Scientist: The target is an archaeal sulfurtransferase of the TusA family: MRSDDFLDVKGKTCPMPVLLTKKKIKTLEPGKILEIIGDFPPAKKNIQNFLNINGHEVLDIQEEEGVYHIYTKKEG

The starting antibody Fv, numbered sequentially along each chain, is: VH: EVQLVQSGAEVKKPGASVKVSCKASGYNFKLSAIHWVRQAPGQGLEWIGGIDLFLDETKYRQKFQGRVTMTADTSTSTVYMELSSLRSEDTAVYYCARFPVPYLEGVPGGAIDVWGQGTLVTVSS VL: DVQVTQSPSSLSASVGDRVTITCRSSQSLLRYNLDLGLSWYLHKPGKAPQLLIYEASNRASGVPDRFSGSGSGTDFTLTISSLQPEDFATYYCMQIPRGRYTFGQGTKVEIK

Folding the sequences together gives this model.
């Protein structure tokens, strides 16, 4: 899947992946697709929770060798 | 112990404003959100809006947009909800509620885990 | 325009009964996130609401194991396996469809 912007949070542990996601998605225009790249499993669920409670649709999640790619569309 | 303590009951006339406070303690105030929920007599729970204290952002239910303002004072760990242009149908118990950000496994995510005691706001002539 | 509907609106039951309450969104919208924002609350007159279930099926701390949550997609269920006298209350689900925090209309459980 293609994205309009990305955030790399590999090497970060809780709470940083969620906090950085909050900051980054604020910078996008509504309808743009953000790719979030991480490698800390507990943060994957926390990012999904954050996106859900803010209405940012998760379009796809791809995972390969412990690295996940979450594609989300900014609400609006 | 996590606590949310709200200001006392208010009686207001139509057209006035009310400002309800919610003082938080026992957790990291800036790493959560505070939401407001009300219940009018004989009615169910109704979400009003919330303030994300990390991002310093507010979100309001559309029906309250333009009449509600939520602010925070981090030095006192207190959130305020102000509702203006009051009508009789705004008579309700108003609750503040913590929406935690799940930073560790086992913390409730996507749910309200702690509620304030409620503040009765009565709007009458 | 998403609505969250509980069923039934009220019920009467005896101590020891198995009680089920359903919570349904008018739209099943998000493949990856829907149940993460589903929660159940108990509300008694004169008291603040109390969290029972979060993420559709996880019991909150201190909640007795007679309470359970299940379901997926648009349809979720709260079950009380053996109703106790302290369980008569109004029960609410909350969903967050498209980031809109939405309570069901409530289910009043009365002890017969």
């Amino acid at each position: 899947m293609r994205s309009d912007d990305f955030l790399d949070v590999k090497g970060k542990t809780c709470p940083m992946p969620v906090l950085l996601t909050k900051k980054k998605i604020k910078t996008l225009e509504p309808g743009k697709i953000l790719e979030i790249i991480g490698d800390f499993p507990p943060a994957k669920k926390n990012i999904q929770n954050f996106l859900n409670i803010n209405g940012h649709e998760v379009l796809d999640i791809q995972e390969e060798e412990g690295v996940y790619h979450i594609y989300t569309k900014k609400e609006g | 112990e996590v606590q949310l303590v709200q200001s006392g009951a208010e009686v207001k006339k139509p057209g006035a404003s009310v400002k309800v406070s919610c003082k938080a303690s026992g957790y990291n105030f800036k790493l959560s959100a505070i939401h407001w929920v009300r219940q009018a007599p004989g009615q169910g729970l109704e979400w009003i809006g919330g303030i994300d204290l990390f991002l310093d952002e507010t979100k309001y239910r559309q029906k309250f947009q333009g009449r509600v303002t939520m602010t925070a004072d981090t030095s006192t760990s207190t959130v305020y909800m102000e509702l203006s242009s009051l009508r009789s149908e705004d008579t309700a118990v108003y609750y503040c509620a913590r929406f935690p950000v799940p930073y560790l496994e086992g913390v409730p995510g996507g749910a309200i885990d702690v509620w304030g005691q409620g503040t009765l706001v009565t709007v009458s002539s | 325009d998403v609505q969250v509907t509980q069923s039934p609106s009220s019920l009467s039951a005896s101590v020891g009964d198995r009680v089920t309450i359903t919570c349904r969104s008018s739209q099943s919208l998000l493949r990856y996130n829907l149940d993460l924002g589903l929660s159940w609350y108990l509300h008694k007159p004169g008291k603040a609401p109390q969290l029972l279930i979060y993420e559709a099926s996880n019991r909150a701390s201190g909640v007795p194991d007679r309470f359970s949550g299940s379901g997926s997609g648009t349809d979720f269920t709260l079950t009380i396996s053996s109703l106790q006298p302290e369980d008569f209350a109004t029960y609410y689900c909350m969903q967050i469809p498209r980031g809109r925090y939405t309570f069901g209309q409530g289910t009043k459980v009365e002890i017969k």

Colleague: Every structure and binding outcome here is computed rather than measured.

Scientist: With asparagine in place of light Gly37, does the binder attach better?

Colleague: No, it is predicted to attach about as before. Glycine grazes target Asn52, and asparagine only brushes that residue, Asn49 and Ile53. The starting design remains the parent, our best so far.

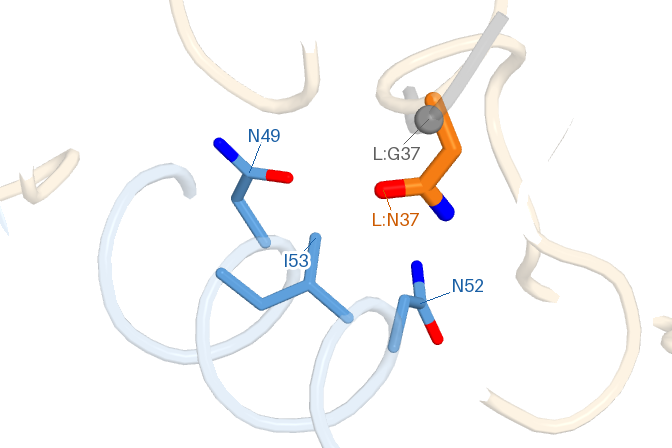
Asparagine in place of light Gly37, with the old side chain gray, the new one orange, and target Asn49, Asn52 and Ile53 blue. In every panel, a dashed line is a polar contact in that particular model; only those that persist from model to model count as bonds in the text.

Scientist: Does glutamine in place of heavy Tyr103 enhance binding?

Colleague: No, predicted binding is essentially unaltered, so the parent stays. Tyrosine skims target Cys14, Pro15 and Asn46, and glutamine skims only Cys14, suggesting that the ring contributes little in this pose.

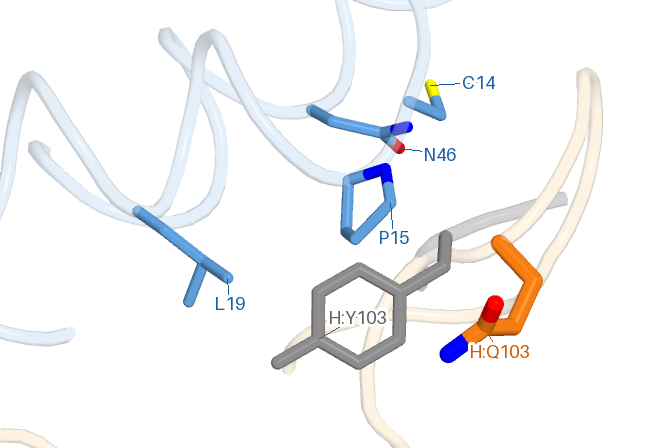
Glutamine in place of heavy Tyr103, with target Cys14, Pro15, Leu19 and Asn46.

Scientist: Is tyrosine in place of heavy Asp52 an improvement on the parent?

Colleague: No, it is a predicted step backward. Aspartate forms a salt bridge with target Lys22, which neutral tyrosine cannot do. That may explain the loss, but the variant's pose is too uncertain to interpret.

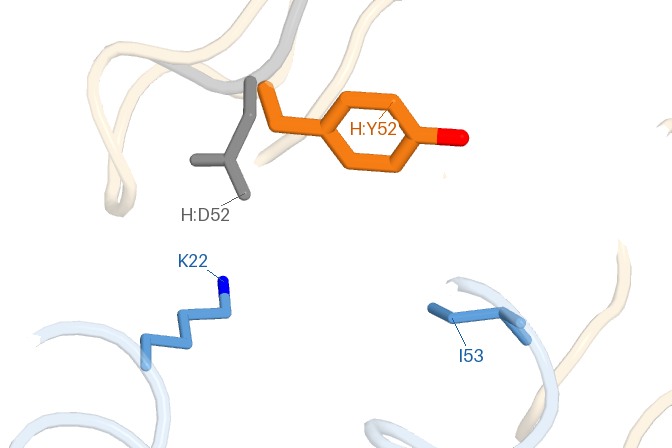
Tyrosine in place of heavy Asp52, overlaid on the parent's pose, with target Lys22 and Ile53.

Scientist: Does phenylalanine in place of heavy Leu55 gain or lose affinity?

Colleague: It gains predicted affinity and becomes the parent. Leucine rests against target Lys22 and Lys23, whereas phenylalanine meets Leu19 and Lys22. The ring plausibly benefits from reaching a fully hydrophobic partner.

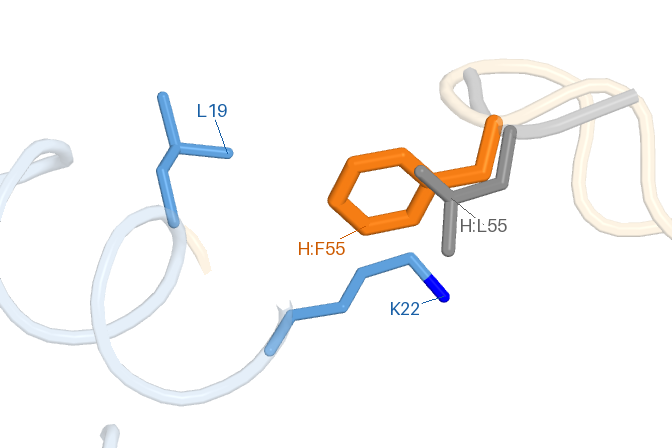
Phenylalanine in place of heavy Leu55, the old binder overlaid on the new pose, with target Leu19 and Lys22.

Scientist: Take tyrosine in place of heavy Glu57, methionine in place of heavy Pro102 and tyrosine in place of light Glu55. Is that a stronger or weaker candidate?

Colleague: Far weaker, the prediction suggests. The heavy and light glutamates give up salt bridges to target Lys22 and Lys45, respectively, and their replacements lie against Asn54 and Lys45. Methionine trades proline's contacts with target Asn49 and Ile53 for Val18 and Asn46, and the pose shifts. Losing two charge pairs probably hurts, though no swap is isolated.

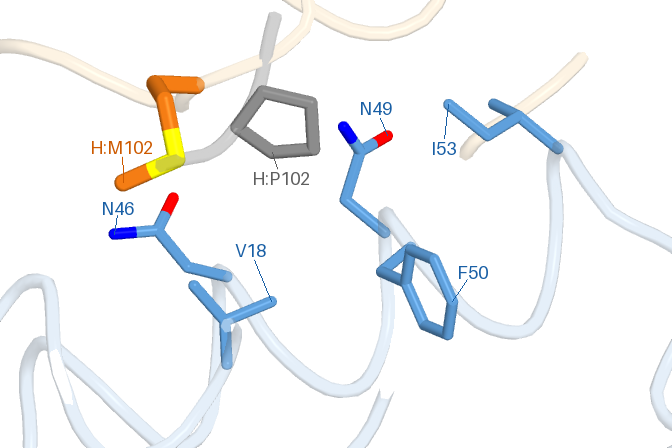
Methionine in place of heavy Pro102, with target Val18, Asn46, Asn49, Phe50 and Ile53.

Scientist: With leucine in place of heavy Phe55, glycine in place of heavy Leu104 and leucine in place of light Pro97, does it attach better?

Colleague: Yes, it is predicted to attach better, and all three carry forward. The restored heavy Leu55 touches target Lys22 and hydrogen-bonds through its backbone to Lys26. Heavy Gly104 gives up packing with target Pro15 and a hydrogen bond to Asn46, while light Leu97 merely grazes target Ile53.

The pose shifts, bringing heavy Leu31 onto target Leu19, and heavy Asp52 takes over the salt bridge to target Lys22 from heavy Glu57. The gain may come from this resettling, but no single swap can claim it.

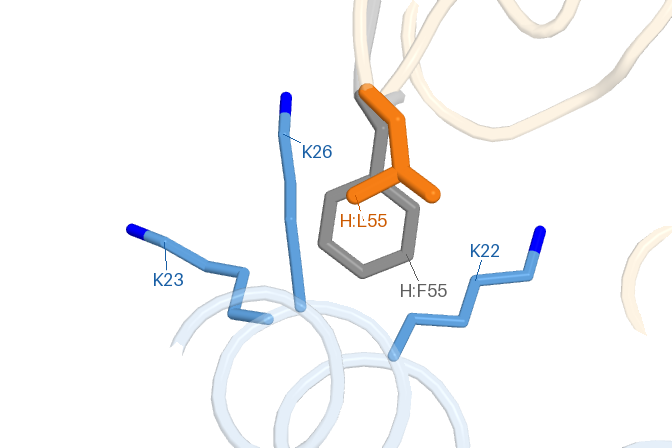
Leucine in place of heavy Phe55, the old binder overlaid on the new pose, with target Lys22, Lys23 and Lys26.

Scientist: Do methionine in place of heavy Phe54, aspartate in place of heavy Leu55 and phenylalanine in place of heavy Val101 together enhance binding?

Colleague: No, they reduce modelled binding. Aspartate pairs with target Lys22 and Lys26, but heavy Glu57 loses its own bridge to the latter. Methionine keeps only target Leu19 of the old ring's partners, and the new phenylalanine leaves target Pro15 and Leu19 for Phe50. The new salt bridges apparently cannot offset the losses.

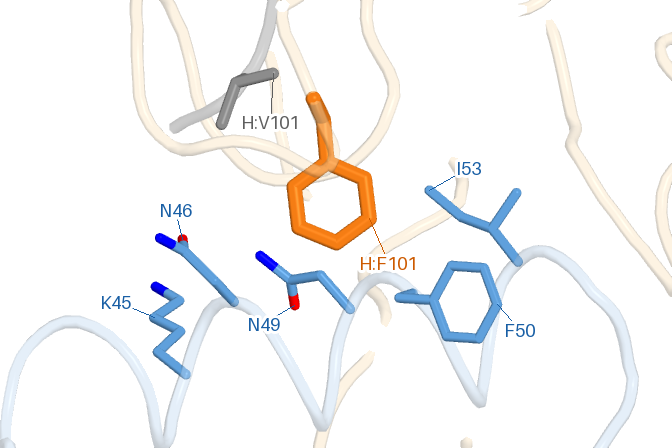
Phenylalanine in place of heavy Val101, the old binder overlaid on the new pose, with target Asn46, Asn49, Phe50 and Ile53.

Scientist: Is histidine in place of light Ile96 an improvement?

Colleague: No, it is a large predicted step backward. Both residues meet target Ile53, but the pose moves, heavy Phe99 loses that same residue, and light Arg31 leaves target Asn52. A polar ring may fit this hydrophobic cluster poorly.

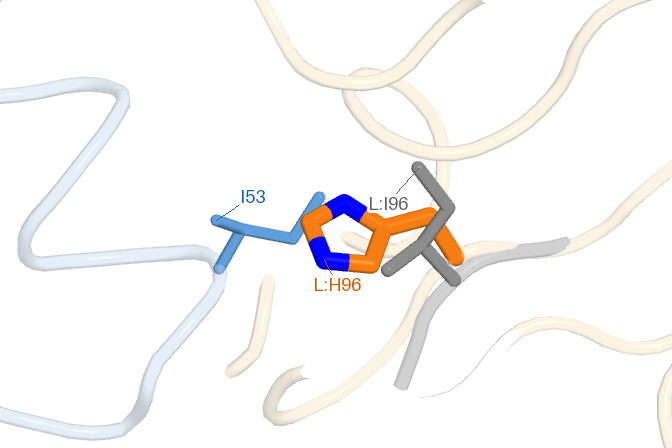
Histidine in place of light Ile96, the old binder overlaid on the new pose, with target Ile53.

Scientist: Does leucine in place of heavy Phe54 gain or lose affinity?

Colleague: It loses computed affinity. Phenylalanine spans target Leu19, Lys22 and Lys23, while leucine reaches only Lys22. Lysines offer long hydrocarbon stems as well as charges, and the broad ring probably covers this patch better.

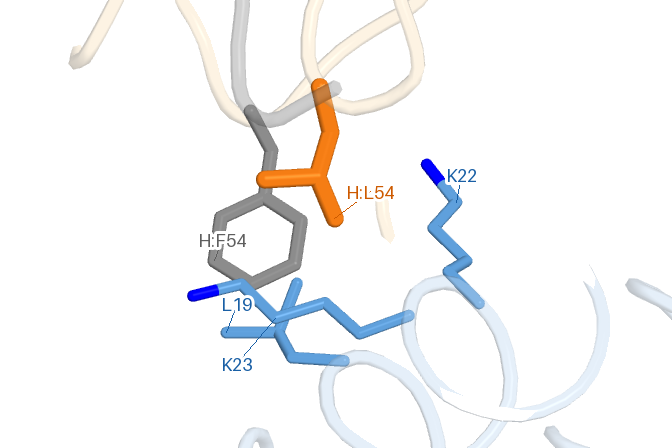
Leucine in place of heavy Phe54, with target Leu19, Lys22 and Lys23.

Scientist: This round has serine in place of heavy Gly110, asparagine in place of light Leu36 and phenylalanine in place of light Ile96. Stronger or weaker?

Colleague: Much weaker, as modelled. Serine hardly reaches the target. Asparagine leaves target Lys45, Gln48 and Asn49 to hydrogen-bond with Asn52 and touch Ile53. Phenylalanine keeps target Ile53, but the pose shifts and heavy Phe99 loses it. That echoes the histidine swap, so a ring at light 96 is a suspect, though not isolated here.

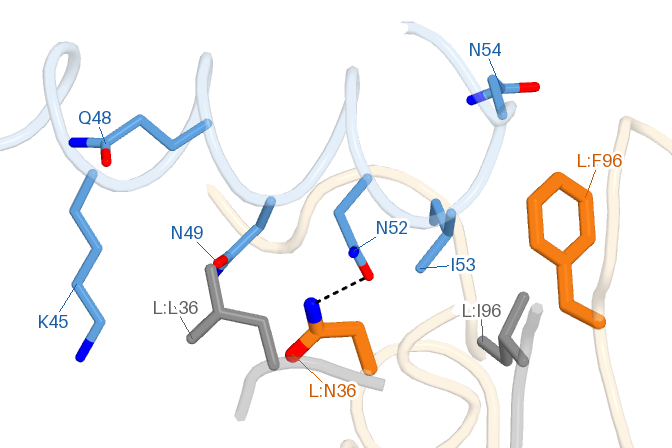
Asparagine in place of light Leu36 and phenylalanine in place of light Ile96, with target Lys45, Gln48, Asn49, Asn52 and Ile53.

Scientist: With serine in place of heavy Pro102, does it attach better?

Colleague: No, it is expected to attach less well. Proline sits against target Asn46, and serine against Pro15. Neighbouring heavy Tyr103 makes the opposite move, suggesting that proline's rigidity holds the loop in a useful shape.

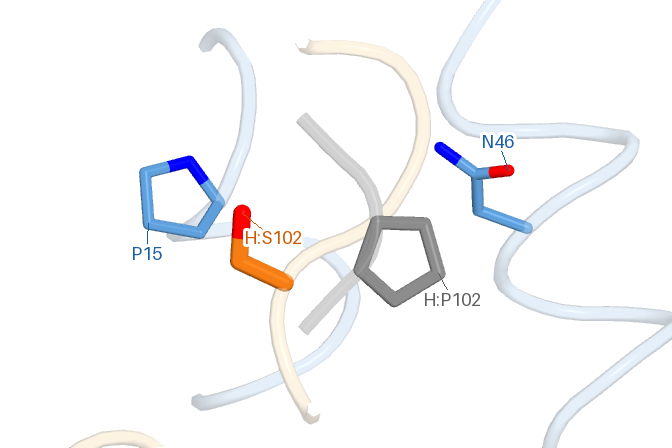
Serine in place of heavy Pro102, with target Pro15 and Asn46.

Scientist: Does tyrosine in place of heavy Gly104 enhance binding?

Colleague: No, computed binding is about the same, so glycine stays. It skims target Cys14, Pro42 and Asn46, while tyrosine brushes only Cys14. Small size does not seem essential here.

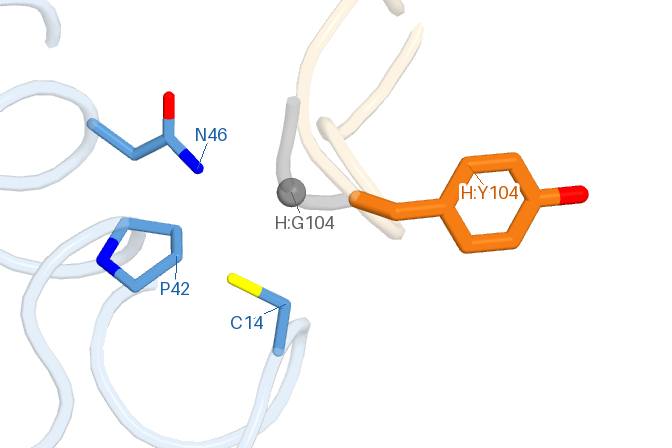
Tyrosine in place of heavy Gly104, with target Cys14, Pro42 and Asn46.

Scientist: Is tyrosine in place of heavy Val101 an improvement?

Colleague: No, the prediction is a long step backward. Valine nestles against target Pro15 and Leu19, whereas tyrosine goes to Lys22. Light Tyr32 also loses hydrogen bonds to target Asp60 and Ile61. Phenylalanine leaves valine's patch too, so aromatic rings may be too large for it.

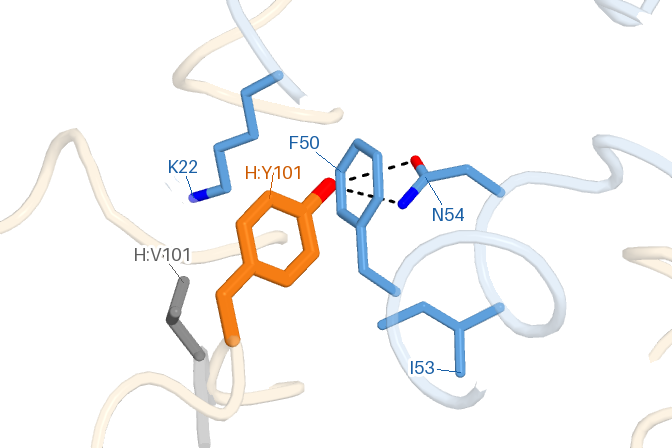
Tyrosine in place of heavy Val101, the old binder overlaid on the new pose, with target Lys22, Phe50, Ile53 and Asn54.

Scientist: With lysine in place of heavy Phe54 and tryptophan in place of both light Tyr32 and light Gly37, is affinity gained or lost?

Colleague: Predicted affinity falls sharply. Light Trp32 lies along target residues 58 to 61, and light Trp37 meets target Gln48, Asn49 and Asn52. But lysine retains only target Leu19, the pose shifts, and heavy Asp52 loses its salt bridge. The added packing seemingly comes at too high a price, though the blame cannot be divided.

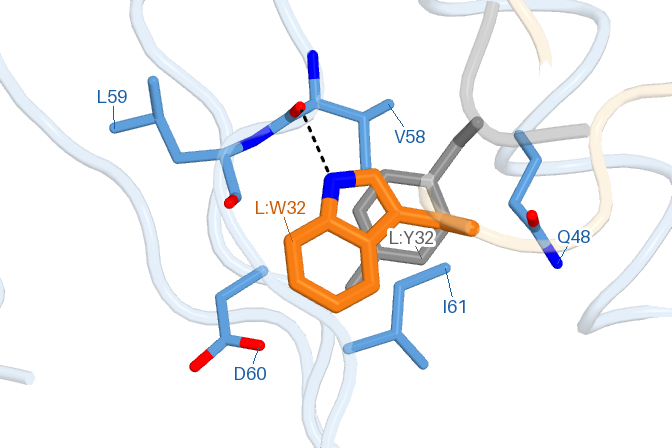
Tryptophan in place of light Tyr32, with target Gln48, Val58, Leu59, Asp60 and Ile61.

Scientist: Would histidine in place of light Arg31 make a stronger or weaker candidate?

Colleague: Weaker, by prediction. Histidine adds target Gln48 and Val58 to arginine's Asn52 contact, so local packing does not explain it. Losses elsewhere might, including the backbone hydrogen bond between light Arg98 and target Ile53.

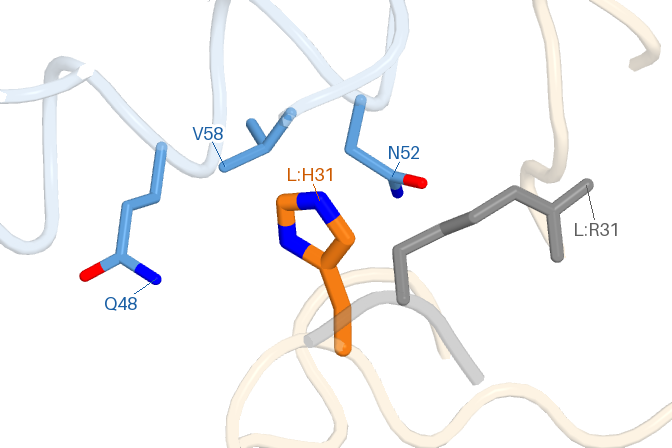
Histidine in place of light Arg31, with target Gln48, Asn52 and Val58.

Scientist: With threonine in place of light Leu36, does it attach better?

Colleague: Yes, it is predicted to attach better and becomes the parent. Leucine simply leans on target Lys45, Gln48 and Asn49. Threonine hydrogen-bonds to target Asn49 and Asn52 while touching Asn49 and Ile53. Having both a hydroxyl and a methyl probably suits this mixed surface. Asparagine makes some of these contacts too, but its companion swaps obscure its effect.

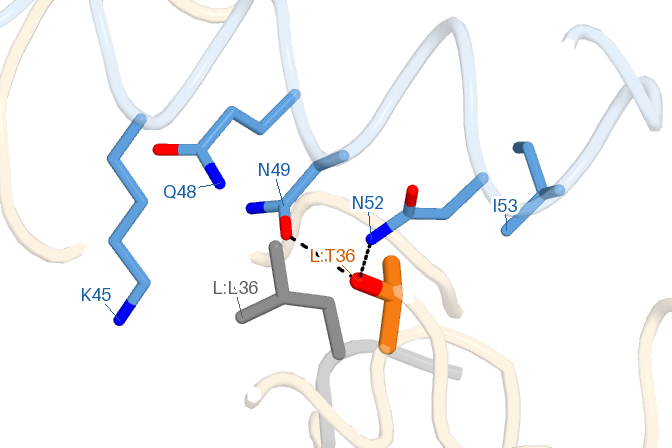
Threonine in place of light Leu36, with target Lys45, Gln48, Asn49, Asn52 and Ile53.

Scientist: Do proline in place of heavy Gly104, tryptophan in place of light Leu34 and lysine in place of light Gly99 enhance binding?

Colleague: No, they greatly reduce predicted binding. Proline settles against target Cys14 and Phe40, and lysine adds Asn54 while keeping the backbone bond to Ile53. However, tryptophan loses leucine's hold on target Lys45 and Gln48, and heavy Phe99 leaves target Ile53. Those losses may dominate, but the swaps' effects cannot be separated.

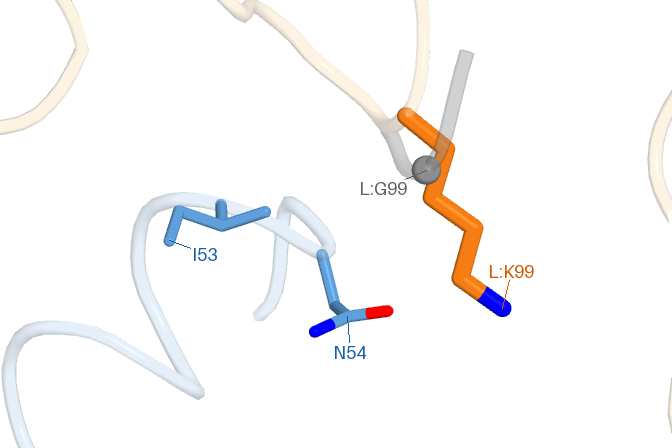
Lysine in place of light Gly99, with target Ile53 and Asn54.

Scientist: Are leucine in place of heavy Gly109, histidine in place of light Arg31 and tyrosine in place of light Glu55 an improvement?

Colleague: No, together they are a major predicted setback. Leucine gains packing with target Asn46, Asn49 and Phe50, but histidine loses Asn52, and tyrosine exchanges the Lys45 salt bridge and Asn49 hydrogen bond for packing against Asn49. Heavy Phe99 again leaves target Ile53. Histidine is unfavorable alone in an earlier parent, so it plausibly contributes.

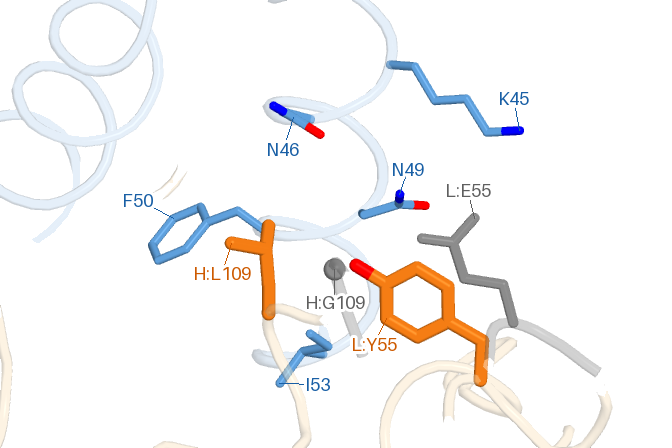
Leucine in place of heavy Gly109 and tyrosine in place of light Glu55, with target Lys45, Asn46, Asn49, Phe50 and Ile53.

Scientist: Which design is best overall?

Colleague: The one with glycine in place of heavy Leu104, threonine in place of light Leu36 and leucine in place of light Pro97. It is predicted to bind far better than the start, with a confidently modelled interface: VH: EVQLVQSGAEVKKPGASVKVSCKASGYNFKLSAIHWVRQAPGQGLEWIGGIDLFLDETKYRQKFQGRVTMTADTSTSTVYMELSSLRSEDTAVYYCARFPVPYGEGVPGGAIDVWGQGTLVTVSS VL: DVQVTQSPSSLSASVGDRVTITCRSSQSLLRYNLDTGLSWYLHKPGKAPQLLIYEASNRASGVPDRFSGSGSGTDFTLTISSLQPEDFATYYCMQILRGRYTFGQGTKVEIK

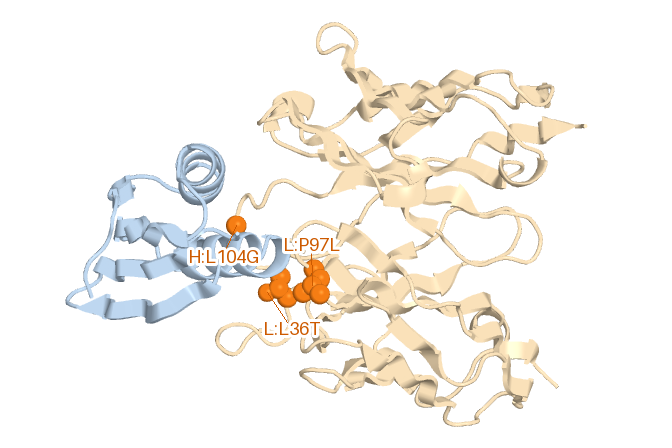
The whole final complex, with the target pale blue, the binder pale orange and side chains that differ from the start as orange spheres.

Scientist: What does this target want from a binder?

Colleague: The predictions favor hydrophobic cover for target Ile53 from heavy Phe99 and light Ile96, with backbone hydrogen bonds from light Arg98 and Gly99. Beside them, small, polar light Thr36 suits target Asn49 and Asn52. Light Arg31, Tyr32 and Leu34 extend the interface, with the tyrosine lying along a target strand.

They also favor an aromatic ring at heavy 54 over target Leu19 and Lys23, compact valine at heavy 101 and rigid proline at heavy 102. Acidic heavy Asp52, heavy Glu57 and light Glu55 pair with target Lys22, Lys26 and Lys45, respectively.

They disfavor rings at light 96 or heavy 101, histidine at light 31, and tyrosine in place of those acids, although only heavy Asp52 is swapped alone among the three. Extra contacts from bulky residues are not expected to help when they displace this arrangement.